# Fitting an antibody to a bacterial carrier domain

A tryptophan sits on one helix of our target, a bacterial carrier domain-containing protein. The site around it mixes oily valines and phenylalanines with histidines and acidic side chains. Facing it is an antibody Fv, made of a heavy-chain and a light-chain variable domain.

Target sequence: MSNSADRLRQAADSEDEIEHVILGHIKADFVADAACELHPETSLEGVVDSTAIMELVVWIEGVFGFTVELDDITPDNFGSVRQLARWIARNTNRKGC

Starting design: VH: QVQLQQSDAELVKPGASVKISCKASGYTLTSSGNHWVKQKPEQGLEWIGYIRISNGETKYNEKFKGKATLTADKSSSTAYMQLNSLTSEDSAVYFCKMLASIYWGQGTTLTVSS VL: DIVMTQSQKFMSTSLGNRVSVTCKASQNVEYLVAWFQQKPGQSPKTLIYSASFLLSGVPDRFTGSGSGTDFTLTINNVQSEDLAEYFCQQSESQPHTFGGGTKLEIK

Computed backbone of the complex, before any changes:
Amino acid sequence: MSNSADRLRQAADSEDEIEHVILGHIKADFVADAACELHPETSLEGVVDSTAIMELVVWIEGVFGFTVELDDITPDNFGSVRQLARWIARNTNRKGC
Amino acid sequence: QVQLQQSDAELVKPGASVKISCKASGYTLTSSGNHWVKQKPEQGLEWIGYIRISNGETKYNEKFKGKATLTADKSSSTAYMQLNSLTSEDSAVYFCKMLASIYWGQGTTLTVSS
Amino acid sequence: DIVMTQSQKFMSTSLGNRVSVTCKASQNVEYLVAWFQQKPGQSPKTLIYSASFLLSGVPDRFTGSGSGTDFTLTINNVQSEDLAEYFCQQSESQPHTFGGGTKLEIK
Repeated sequence: MSNSADRLRQAADSEDEIEHVILGHIKADFVADAACELHPETSLEGVVDSTAIMELVVWIEGVFGFTVELDDITPDNFGSVRQLARWIARNTNRKGC
Repeated sequence: QVQLQQSDAELVKPGASVKISCKASGYTLTSSGNHWVKQKPEQGLEWIGYIRISNGETKYNEKFKGKATLTADKSSSTAYMQLNSLTSEDSAVYFCKMLASIYWGQGTTLTVSS
Repeated sequence: DIVMTQSQKFMSTSLGNRVSVTCKASQNVEYLVAWFQQKPGQSPKTLIYSASFLLSGVPDRFTGSGSGTDFTLTINNVQSEDLAEYFCQQSESQPHTFGGGTKLEIK
């Protein structure tokens, strides 16, 4: 049985995995130039436009299996890959349910 | 829900050209890469390249430069692949895919026969 | 080009068994490997993204593991609908390349 410290560590590992998946996706499908450096803390405001954000939402729903509501599309959730990964991790509950 | 609809199967003669389409429905997908993959009967899969519909940017596997030409119509969210100077080696099923490979088209069978 | 090798072209198993499909990259691809299932006459279906992330709607008896050069797709409690061909693909570097495939037969 996991204690609180183990659960917190598992949550952080999940965020890191999700962060990595999102970075890979954005680099592969939204950023044309391999020389473009995208880091988890980089603001997405200058990297993806509003059309790309909606396409990212479609991708999130398909990959992570939860519905994204319009109210979820905020700077706090979508401001960077790190913020997005953290928000996704909370919504998937790490248990896949 | 996103679906990728490809054009119908083609039967063509050697030396001809063909243009295969891939249209997204359910959402307008223009900023994601539209990727193309070749699968020959009883063989593996080969990545051909991609096109970004929004700006026309392309990347090609070197094996397919000169064989395949990717174009797009932004207003209809449709990507196209033209295959030139067809030979029997081009007989295959061709797939489009988008959004990090979660969405695949149904495939377009190309048969090049004399 | 990065070569993705699936050393087993064919595998045969029984219902309820556990089977592992392996994929080896010719150079480091980190975790950027996807796994696909393809049934005869159908387009590929993505099962696993980024080596170990299971896509929504895929049964949890499928798992992925590995990083770097060695990757494994494991199917626990094999079901009759798992009769298919399984491919790995790396997306770390262009051209993106696929493994040769592993056909799973169920007795």

Nothing here has been measured at the bench: structures and effects on binding alike are computed predictions. Each round mutates the best design so far, the incumbent, and compares the variant with it. Residues are numbered sequentially along each chain, not by an antibody scheme.

At the start, the heavy-chain loop CDR-H1 hydrogen-bonds to target D29 and E55, while CDR-H3 rests against the tryptophan, W59. The light chain meets target H20, V21, V63 and F64.

## Round 1. Where does heavy-chain L99P land relative to the incumbent?

Result: Far below it in predicted binding.

The leucine, in CDR-H3, nestles against target H25, V58 and W59. With proline, the complex cannot be modelled reliably, so there are no new contacts to read. Proline has less reach, lacks a backbone NH and constrains the loop, any of which could spoil the fit. Leucine stays.

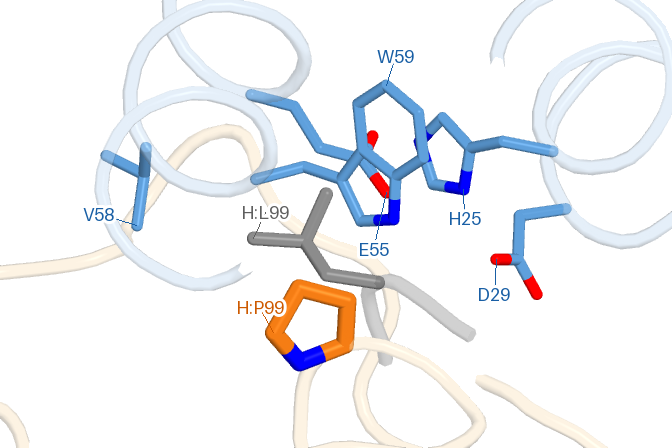
Heavy-chain L99P, with the old side chain in grey, the new one in orange, and target H25, D29, E55, V58 and W59 in blue. Each close-up shows one of several predicted models, with close polar atoms joined by dashes; the discussion ignores those that don't recur across predictions.

## Round 2. Is heavy-chain T28H affinity-enhancing, affinity-reducing or affinity-neutral?

Result: Affinity-neutral, as modelled.

This CDR-H1 threonine only grazes target E55, and histidine does the same. The ring finds no new partner, and the incumbent stands.

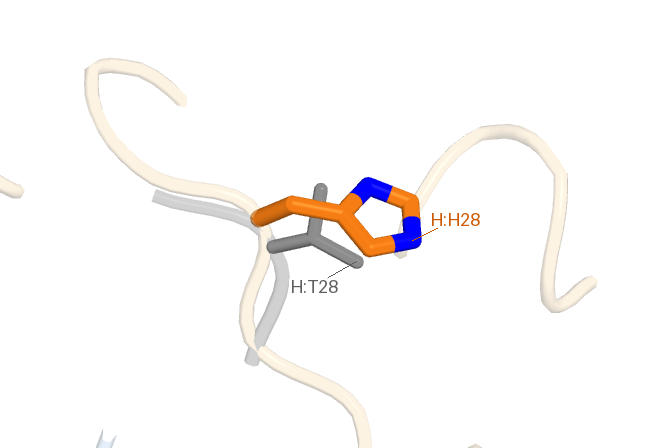
Heavy-chain T28H, with no target residue near enough to draw.

## Round 3. Is light-chain Y31F bad news for binding?

Result: No, the prediction is neither good nor bad.

Both rings lie against target H20 from CDR-L1. Phenylalanine is tyrosine without its hydroxyl, so that group seems to contribute little. The mutation is not kept.

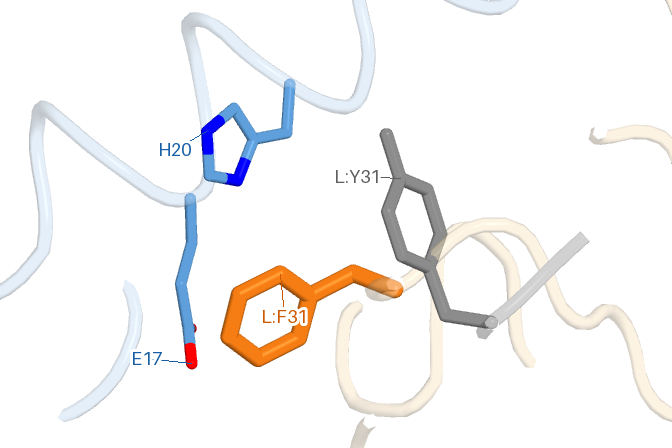
Light-chain Y31F beside target E17 and H20.

## Round 4. What happens to binding with heavy-chain Y103Q?

Result: It is predicted to go down.

The CDR-H3 tyrosine merely brushes target V58 and G62, yet the glutamine variant yields no trustworthy binding arrangement. Such faint contacts do not explain the loss, though the ring may help support its own loop. Tyrosine remains.

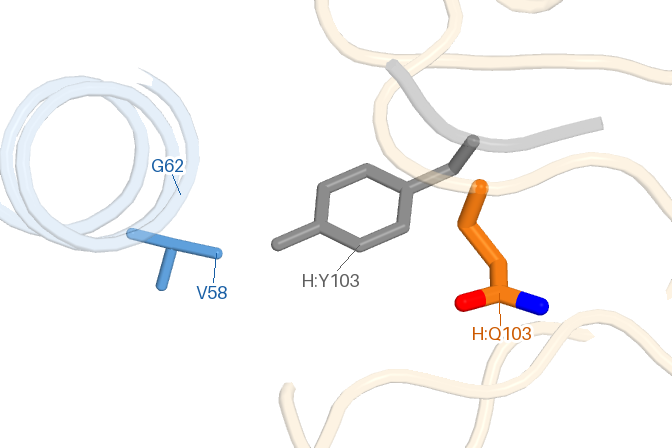
Heavy-chain Y103Q near target V58 and G62.

## Round 5. Would you expect heavy-chain G33F to destabilise the complex?

Result: No, the complex is predicted to be stabilised.

The CDR-H1 glycine offers a backbone-to-backbone hydrogen bond with target D29. Phenylalanine keeps it and spreads a ring across target A28, D29, F30 and V31, where a helix gives way to a loop. Nearby, heavy-chain S31 gains contact with target T51, and heavy-chain H35 bonds to the backbone of target A28.

Heavy-chain R52 gives up its bond to the target D29 backbone and its packing against F30, but the newly covered surface apparently outweighs that. G33F joins the incumbent.

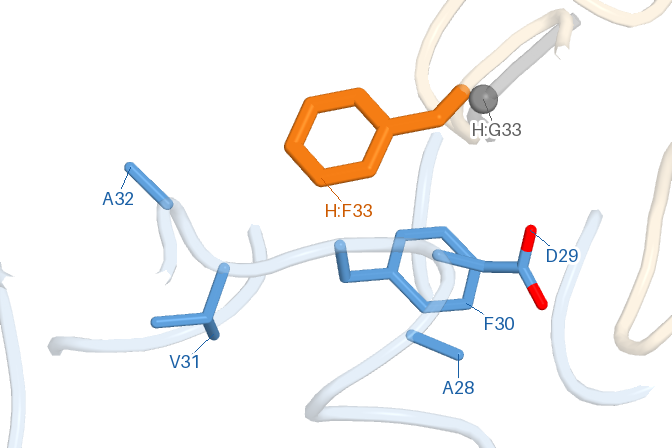
Heavy-chain G33F with target A28, D29, F30, V31 and A32.

## Round 6. Where does light-chain L54N land against the incumbent?

Result: On par in computed binding.

Neither leucine nor asparagine makes lasting contact with the target from this CDR-L2 position, which is probably why trading an oily side chain for a polar one matters so little. The incumbent is unchanged.

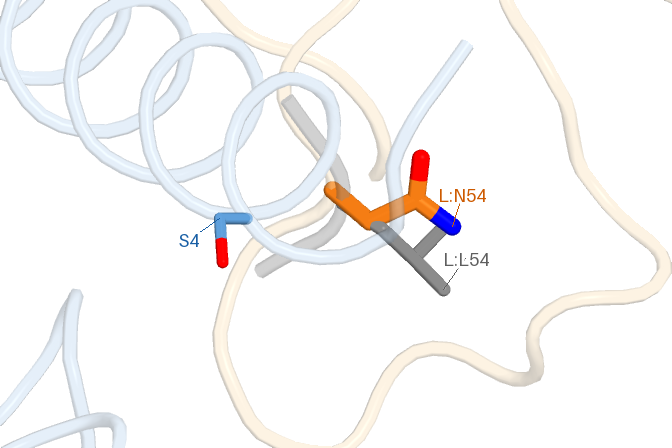
Light-chain L54N with target S4.

## Round 7. Does heavy-chain F33R enhance affinity, reduce it or leave it alone?

Result: It reduces predicted affinity.

Arginine retains the backbone bond to target D29, still lies against A28 and D29, and adds hydrogen bonds to the target backbone at K27, A28 and V31. However, the ring's packing against target F30 and V31 disappears, as does the bond from heavy-chain H35 to target A28.

Polar groups must shed water to bond at an interface, so the new bonds may not repay the lost hydrophobic contact. Phenylalanine holds its place.

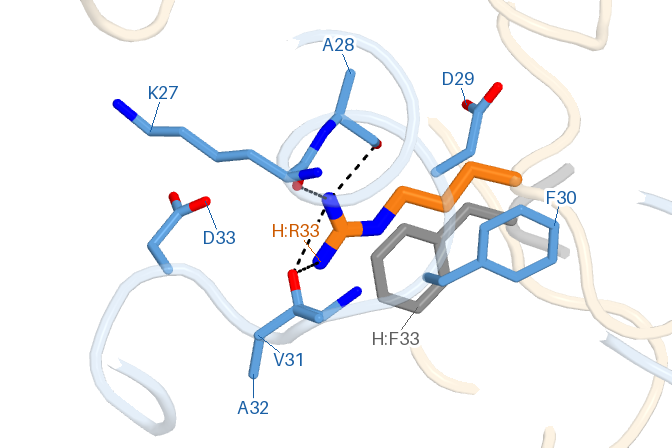
Heavy-chain F33R along the target stretch from K27 to D33.

## Round 8. Are heavy-chain A100S and light-chain S91Y together bad news for binding?

Result: No, they are predicted to be good news.

In CDR-H3, serine preserves alanine's contact with target H25 and its backbone bond to D29, and adds a hydrogen bond to H25. In CDR-L3, a serine with no steady partner becomes a tyrosine that reaches target G24, where the lack of a side chain leaves room for a ring.

Heavy-chain L99 also gains a backbone bond to target D29, and light-chain Y49 settles against target W59 and V63. Both mutations are carried forward, though their contributions cannot be separated.

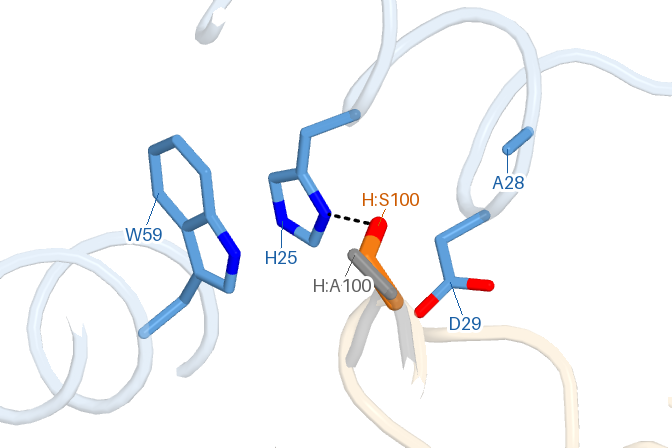
Heavy-chain A100S among target H25, A28, D29 and W59.

## Round 9. What does heavy-chain T28K do to binding?

Result: Binding is expected to stay put.

A lysine near target E55 might suggest a salt bridge, but it only skims the glutamate, as threonine and histidine do. Heavy-chain F33 loses a contact with target A32 at no evident cost. Threonine stays.

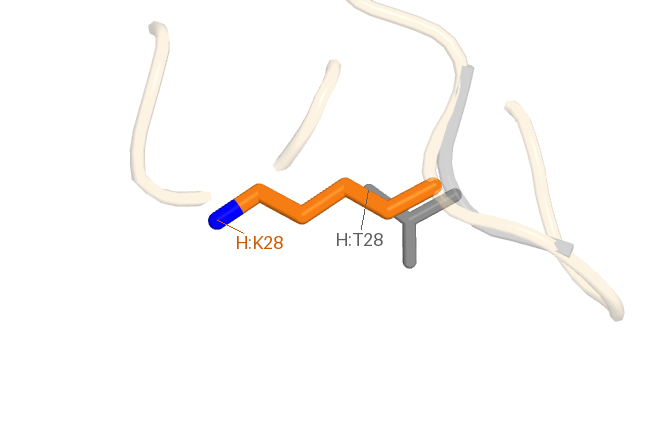
Heavy-chain T28K, with no target residue within drawing range.

## Round 10. Would you expect light-chain F53L to destabilise the complex?

Result: Yes, the modelled complex is likely destabilised.

The CDR-L2 phenylalanine spans target E17, V21 and F64. Leucine keeps V21 and picks up target L8, but lets go of E17 and F64. Light-chain S56 loses its packing against target F64 too. A broad, flat ring seems better able to bridge this patch, and it is retained.

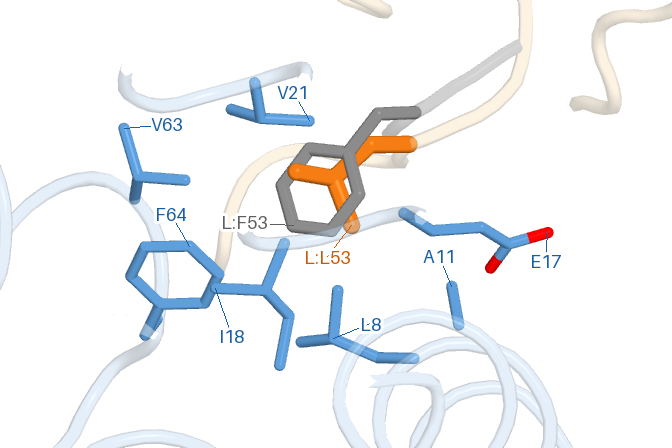
Light-chain F53L with target residues including L8, E17, V21 and F64.

## Round 11. Where does light-chain Y31G land relative to the incumbent?

Result: Above it in predicted binding.

Tyrosine leans on target H20, whereas glycine hardly reaches it. Its neighbours take over: light-chain E30 bonds to H20 through its backbone, light-chain L32 packs against it, and light-chain S50 adds a hydrogen bond. Farther off, heavy-chain L99 loses contact with target H25.

Since phenylalanine behaves like tyrosine in round 3, either ring may keep those neighbours away from the histidine. Glycine's flexibility could also help. Y31G enters the incumbent.

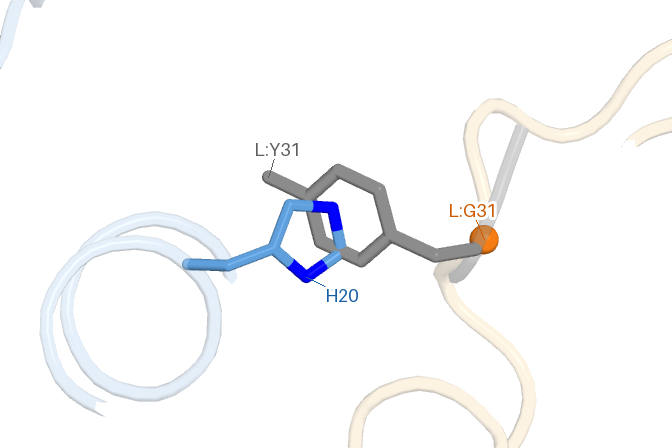
Light-chain Y31G beside target H20.

## Round 12. Is heavy-chain I102D affinity-enhancing, affinity-reducing or affinity-neutral?

Result: Strongly affinity-reducing, according to the prediction.

The CDR-H3 isoleucine covers target W59 and V63. Aspartate replaces that packing with a hydrogen bond to W59. Meanwhile, light-chain Y49 loses its own bond to the tryptophan, and light-chain S50 stops packing against target H20. Pressing a charge onto an oily patch probably costs far more than the new bond returns. The mutation is dropped.

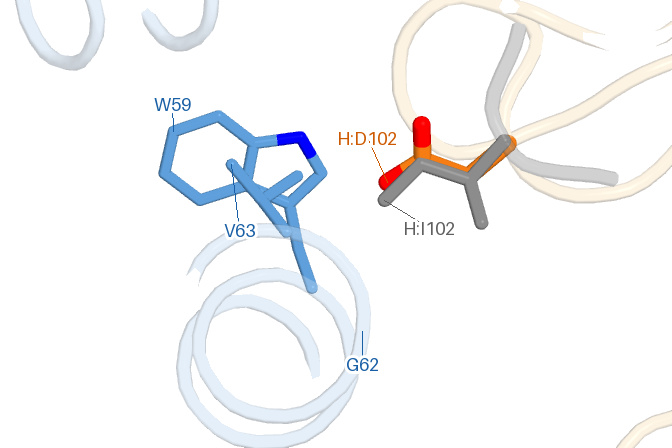
Heavy-chain I102D facing target W59, G62 and V63.

## Round 13. Is pairing heavy-chain L99M with light-chain L32Y bad news for binding?

Result: No, neither good nor bad in the model.

Methionine keeps leucine's backbone bond to target D29 and its contact with W59, but exchanges V58 for E55. In CDR-L1, tyrosine touches target H20 as leucine does and extends to G24. The mutations could each be neutral, or they could cancel out. Neither is adopted in this round.

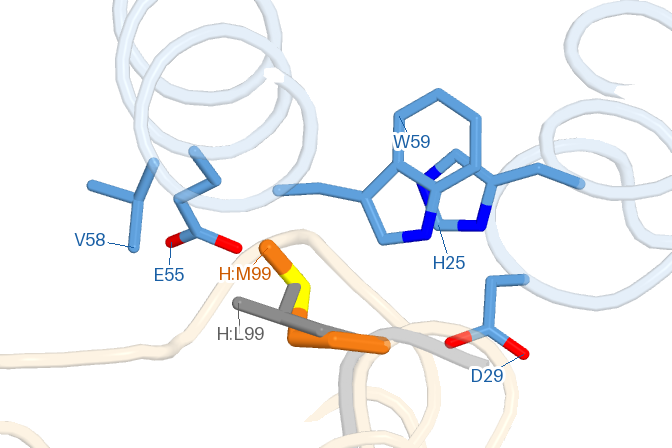
Heavy-chain L99M with target H25, D29, E55, V58 and W59.

## Round 14. What happens to binding with heavy-chain S32T and I102L plus light-chain L32Y?

Result: It is predicted to go up.

In CDR-H1, threonine keeps serine's contact with target F30 and its backbone bond to E55. Its side chain, however, switches from bonding with E55 to bonding with both the side chain and backbone of target D29. In CDR-H3, leucine maintains the hydrophobic cover on target W59 and V63 and adds G62. The light-chain tyrosine again reaches target G24 as well as H20.

Elsewhere, heavy-chain L99 regains target H25, while heavy-chain S31 loses target T51. All three mutations go forward and share the credit, since none is tested alone.

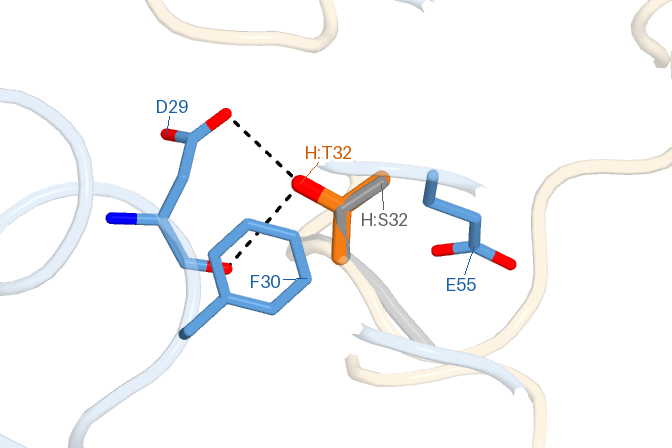
Heavy-chain S32T with target D29, F30 and E55.

## Round 15. Should we expect heavy-chain L99Y to destabilise the complex?

Result: Yes, the complex is predicted to be less stable.

Tyrosine holds on to target V58, W59 and the backbone bond to D29, but touches E55 in place of H25. Heavy-chain S31 gains a hydrogen bond to target E55, while heavy-chain T32 loses its bonds to target D29. The bulkier ring may be disturbing the network around that aspartate. Leucine remains.

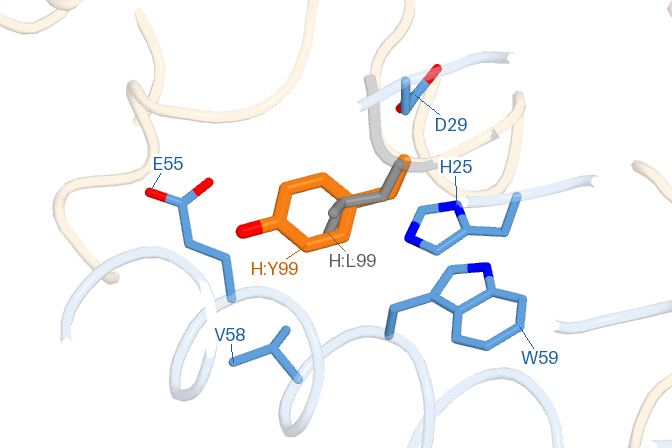
Heavy-chain L99Y among target H25, D29, E55, V58 and W59.

## Round 16. Where does heavy-chain T30K land against the incumbent?

Result: Level with it in modelled binding.

This CDR-H1 residue bonds to target E55 through its backbone, so the bond survives the swap. Lysine adds contact with target T51 without a clear benefit, and the incumbent stands.

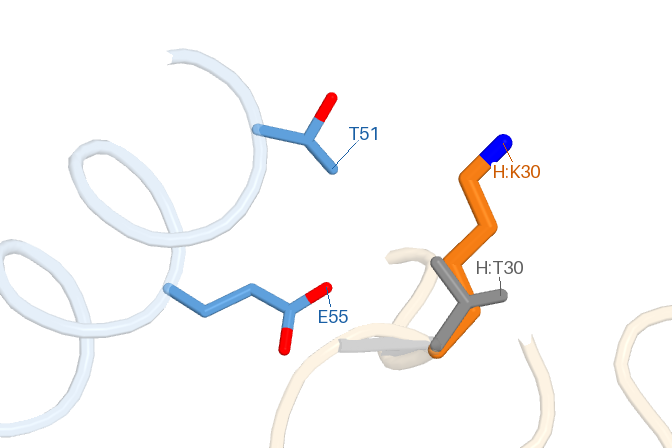
Heavy-chain T30K near target T51 and E55.

## Round 17. Do heavy-chain L99I and light-chain S50Y together enhance affinity, reduce it or leave it alone?

Result: They sharply reduce predicted affinity.

Isoleucine keeps target W59 but loses H25, V58 and the backbone bond to D29. Heavy-chain T32 and F33 also lose their hydrogen bonds to target D29, although T32 gains packing against target E55. In CDR-L2, tyrosine still touches target H20 but lacks serine's hydrogen bond to it.

Isoleucine's branching next to the backbone may distort the loop, and tyrosine may be too long to place its hydroxyl. The blame cannot be pinned on either, and both are discarded.

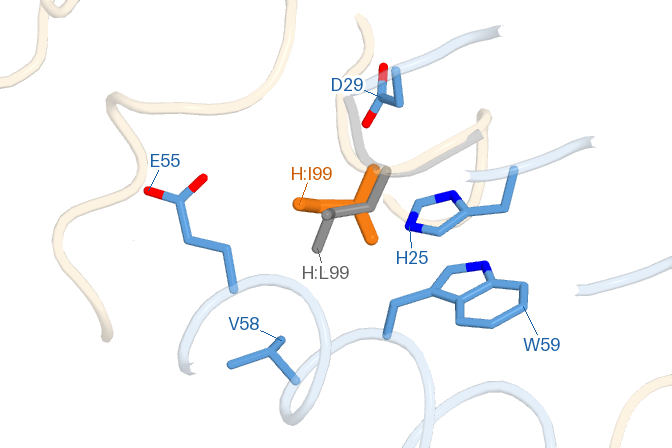
Heavy-chain L99I with target H25, D29, E55, V58 and W59.

## Round 18. What happens to binding with heavy-chain Y27Q?

Result: It is predicted to hold steady.

Tyrosine and glutamine both rest against target V58 from CDR-H1, suggesting that this contact does not need a ring. The incumbent keeps its tyrosine.

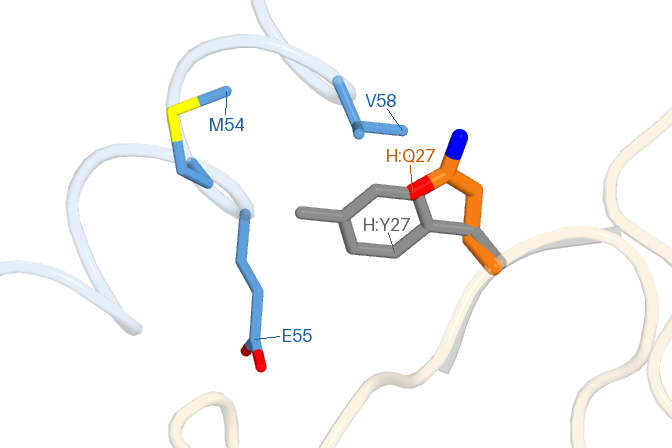
Heavy-chain Y27Q near target M54, E55 and V58.

## The final design

The best design overall is the one from round 14, with a confidently modelled interface and far better predicted binding than the start. It carries heavy-chain S32T, G33F, A100S and I102L, and light-chain Y31G, L32Y and S91Y.

Final design: VH: QVQLQQSDAELVKPGASVKISCKASGYTLTSTFNHWVKQKPEQGLEWIGYIRISNGETKYNEKFKGKATLTADKSSSTAYMQLNSLTSEDSAVYFCKMLSSLYWGQGTTLTVSS VL: DIVMTQSQKFMSTSLGNRVSVTCKASQNVEGYVAWFQQKPGQSPKTLIYSASFLLSGVPDRFTGSGSGTDFTLTINNVQSEDLAEYFCQQYESQPHTFGGGTKLEIK

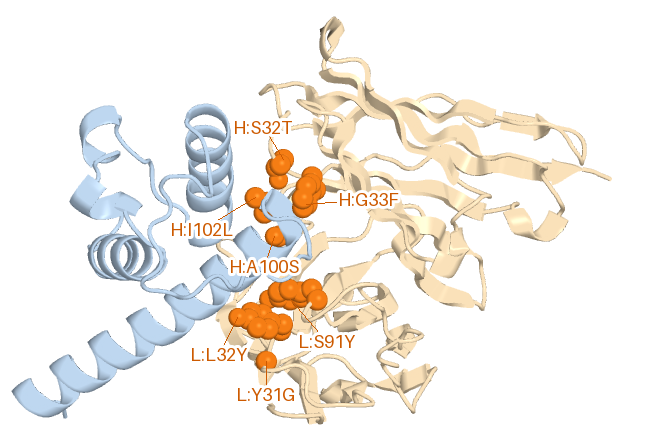
The whole final complex, with the target in pale blue, the binder in pale orange and the side chains that differ from the start as orange spheres.

## What this target wants from a binder

Around target W59, the predictions favour aliphatic side chains, with leucine at heavy-chain 99 and leucine or isoleucine at heavy-chain 102. They argue against aspartate at 102 and proline or tyrosine at 99. Methionine and isoleucine at 99 appear only in pairs, the first neutral and the second much worse.

At target D29 and E55, they favour preserving the hydrogen bonds, many of them from the binder's backbone. Heavy-chain T32, F33, H35, L99 and S100 surround D29, while heavy-chain residues 30 to 32 hold E55. At heavy-chain 33, phenylalanine does better than glycine or arginine. Heavy-chain Y103 is also preferred to glutamine despite its faint contacts.

On the light chain, the predictions favour glycine over a ring at 31, with light-chain E30 and S50 bonding to target H20. They prefer phenylalanine to leucine at light-chain 53, across target V21 and F64. Tyrosines at light-chain 32 and 91 cover target G24, though their support comes only from combined mutations.

The swaps tried at heavy-chain 27, 28 and 30 and light-chain 54 offer no predicted gain. The trade to avoid is giving up hydrophobic packing for new hydrogen bonds, which lowers predicted binding at both heavy-chain 33 and 102.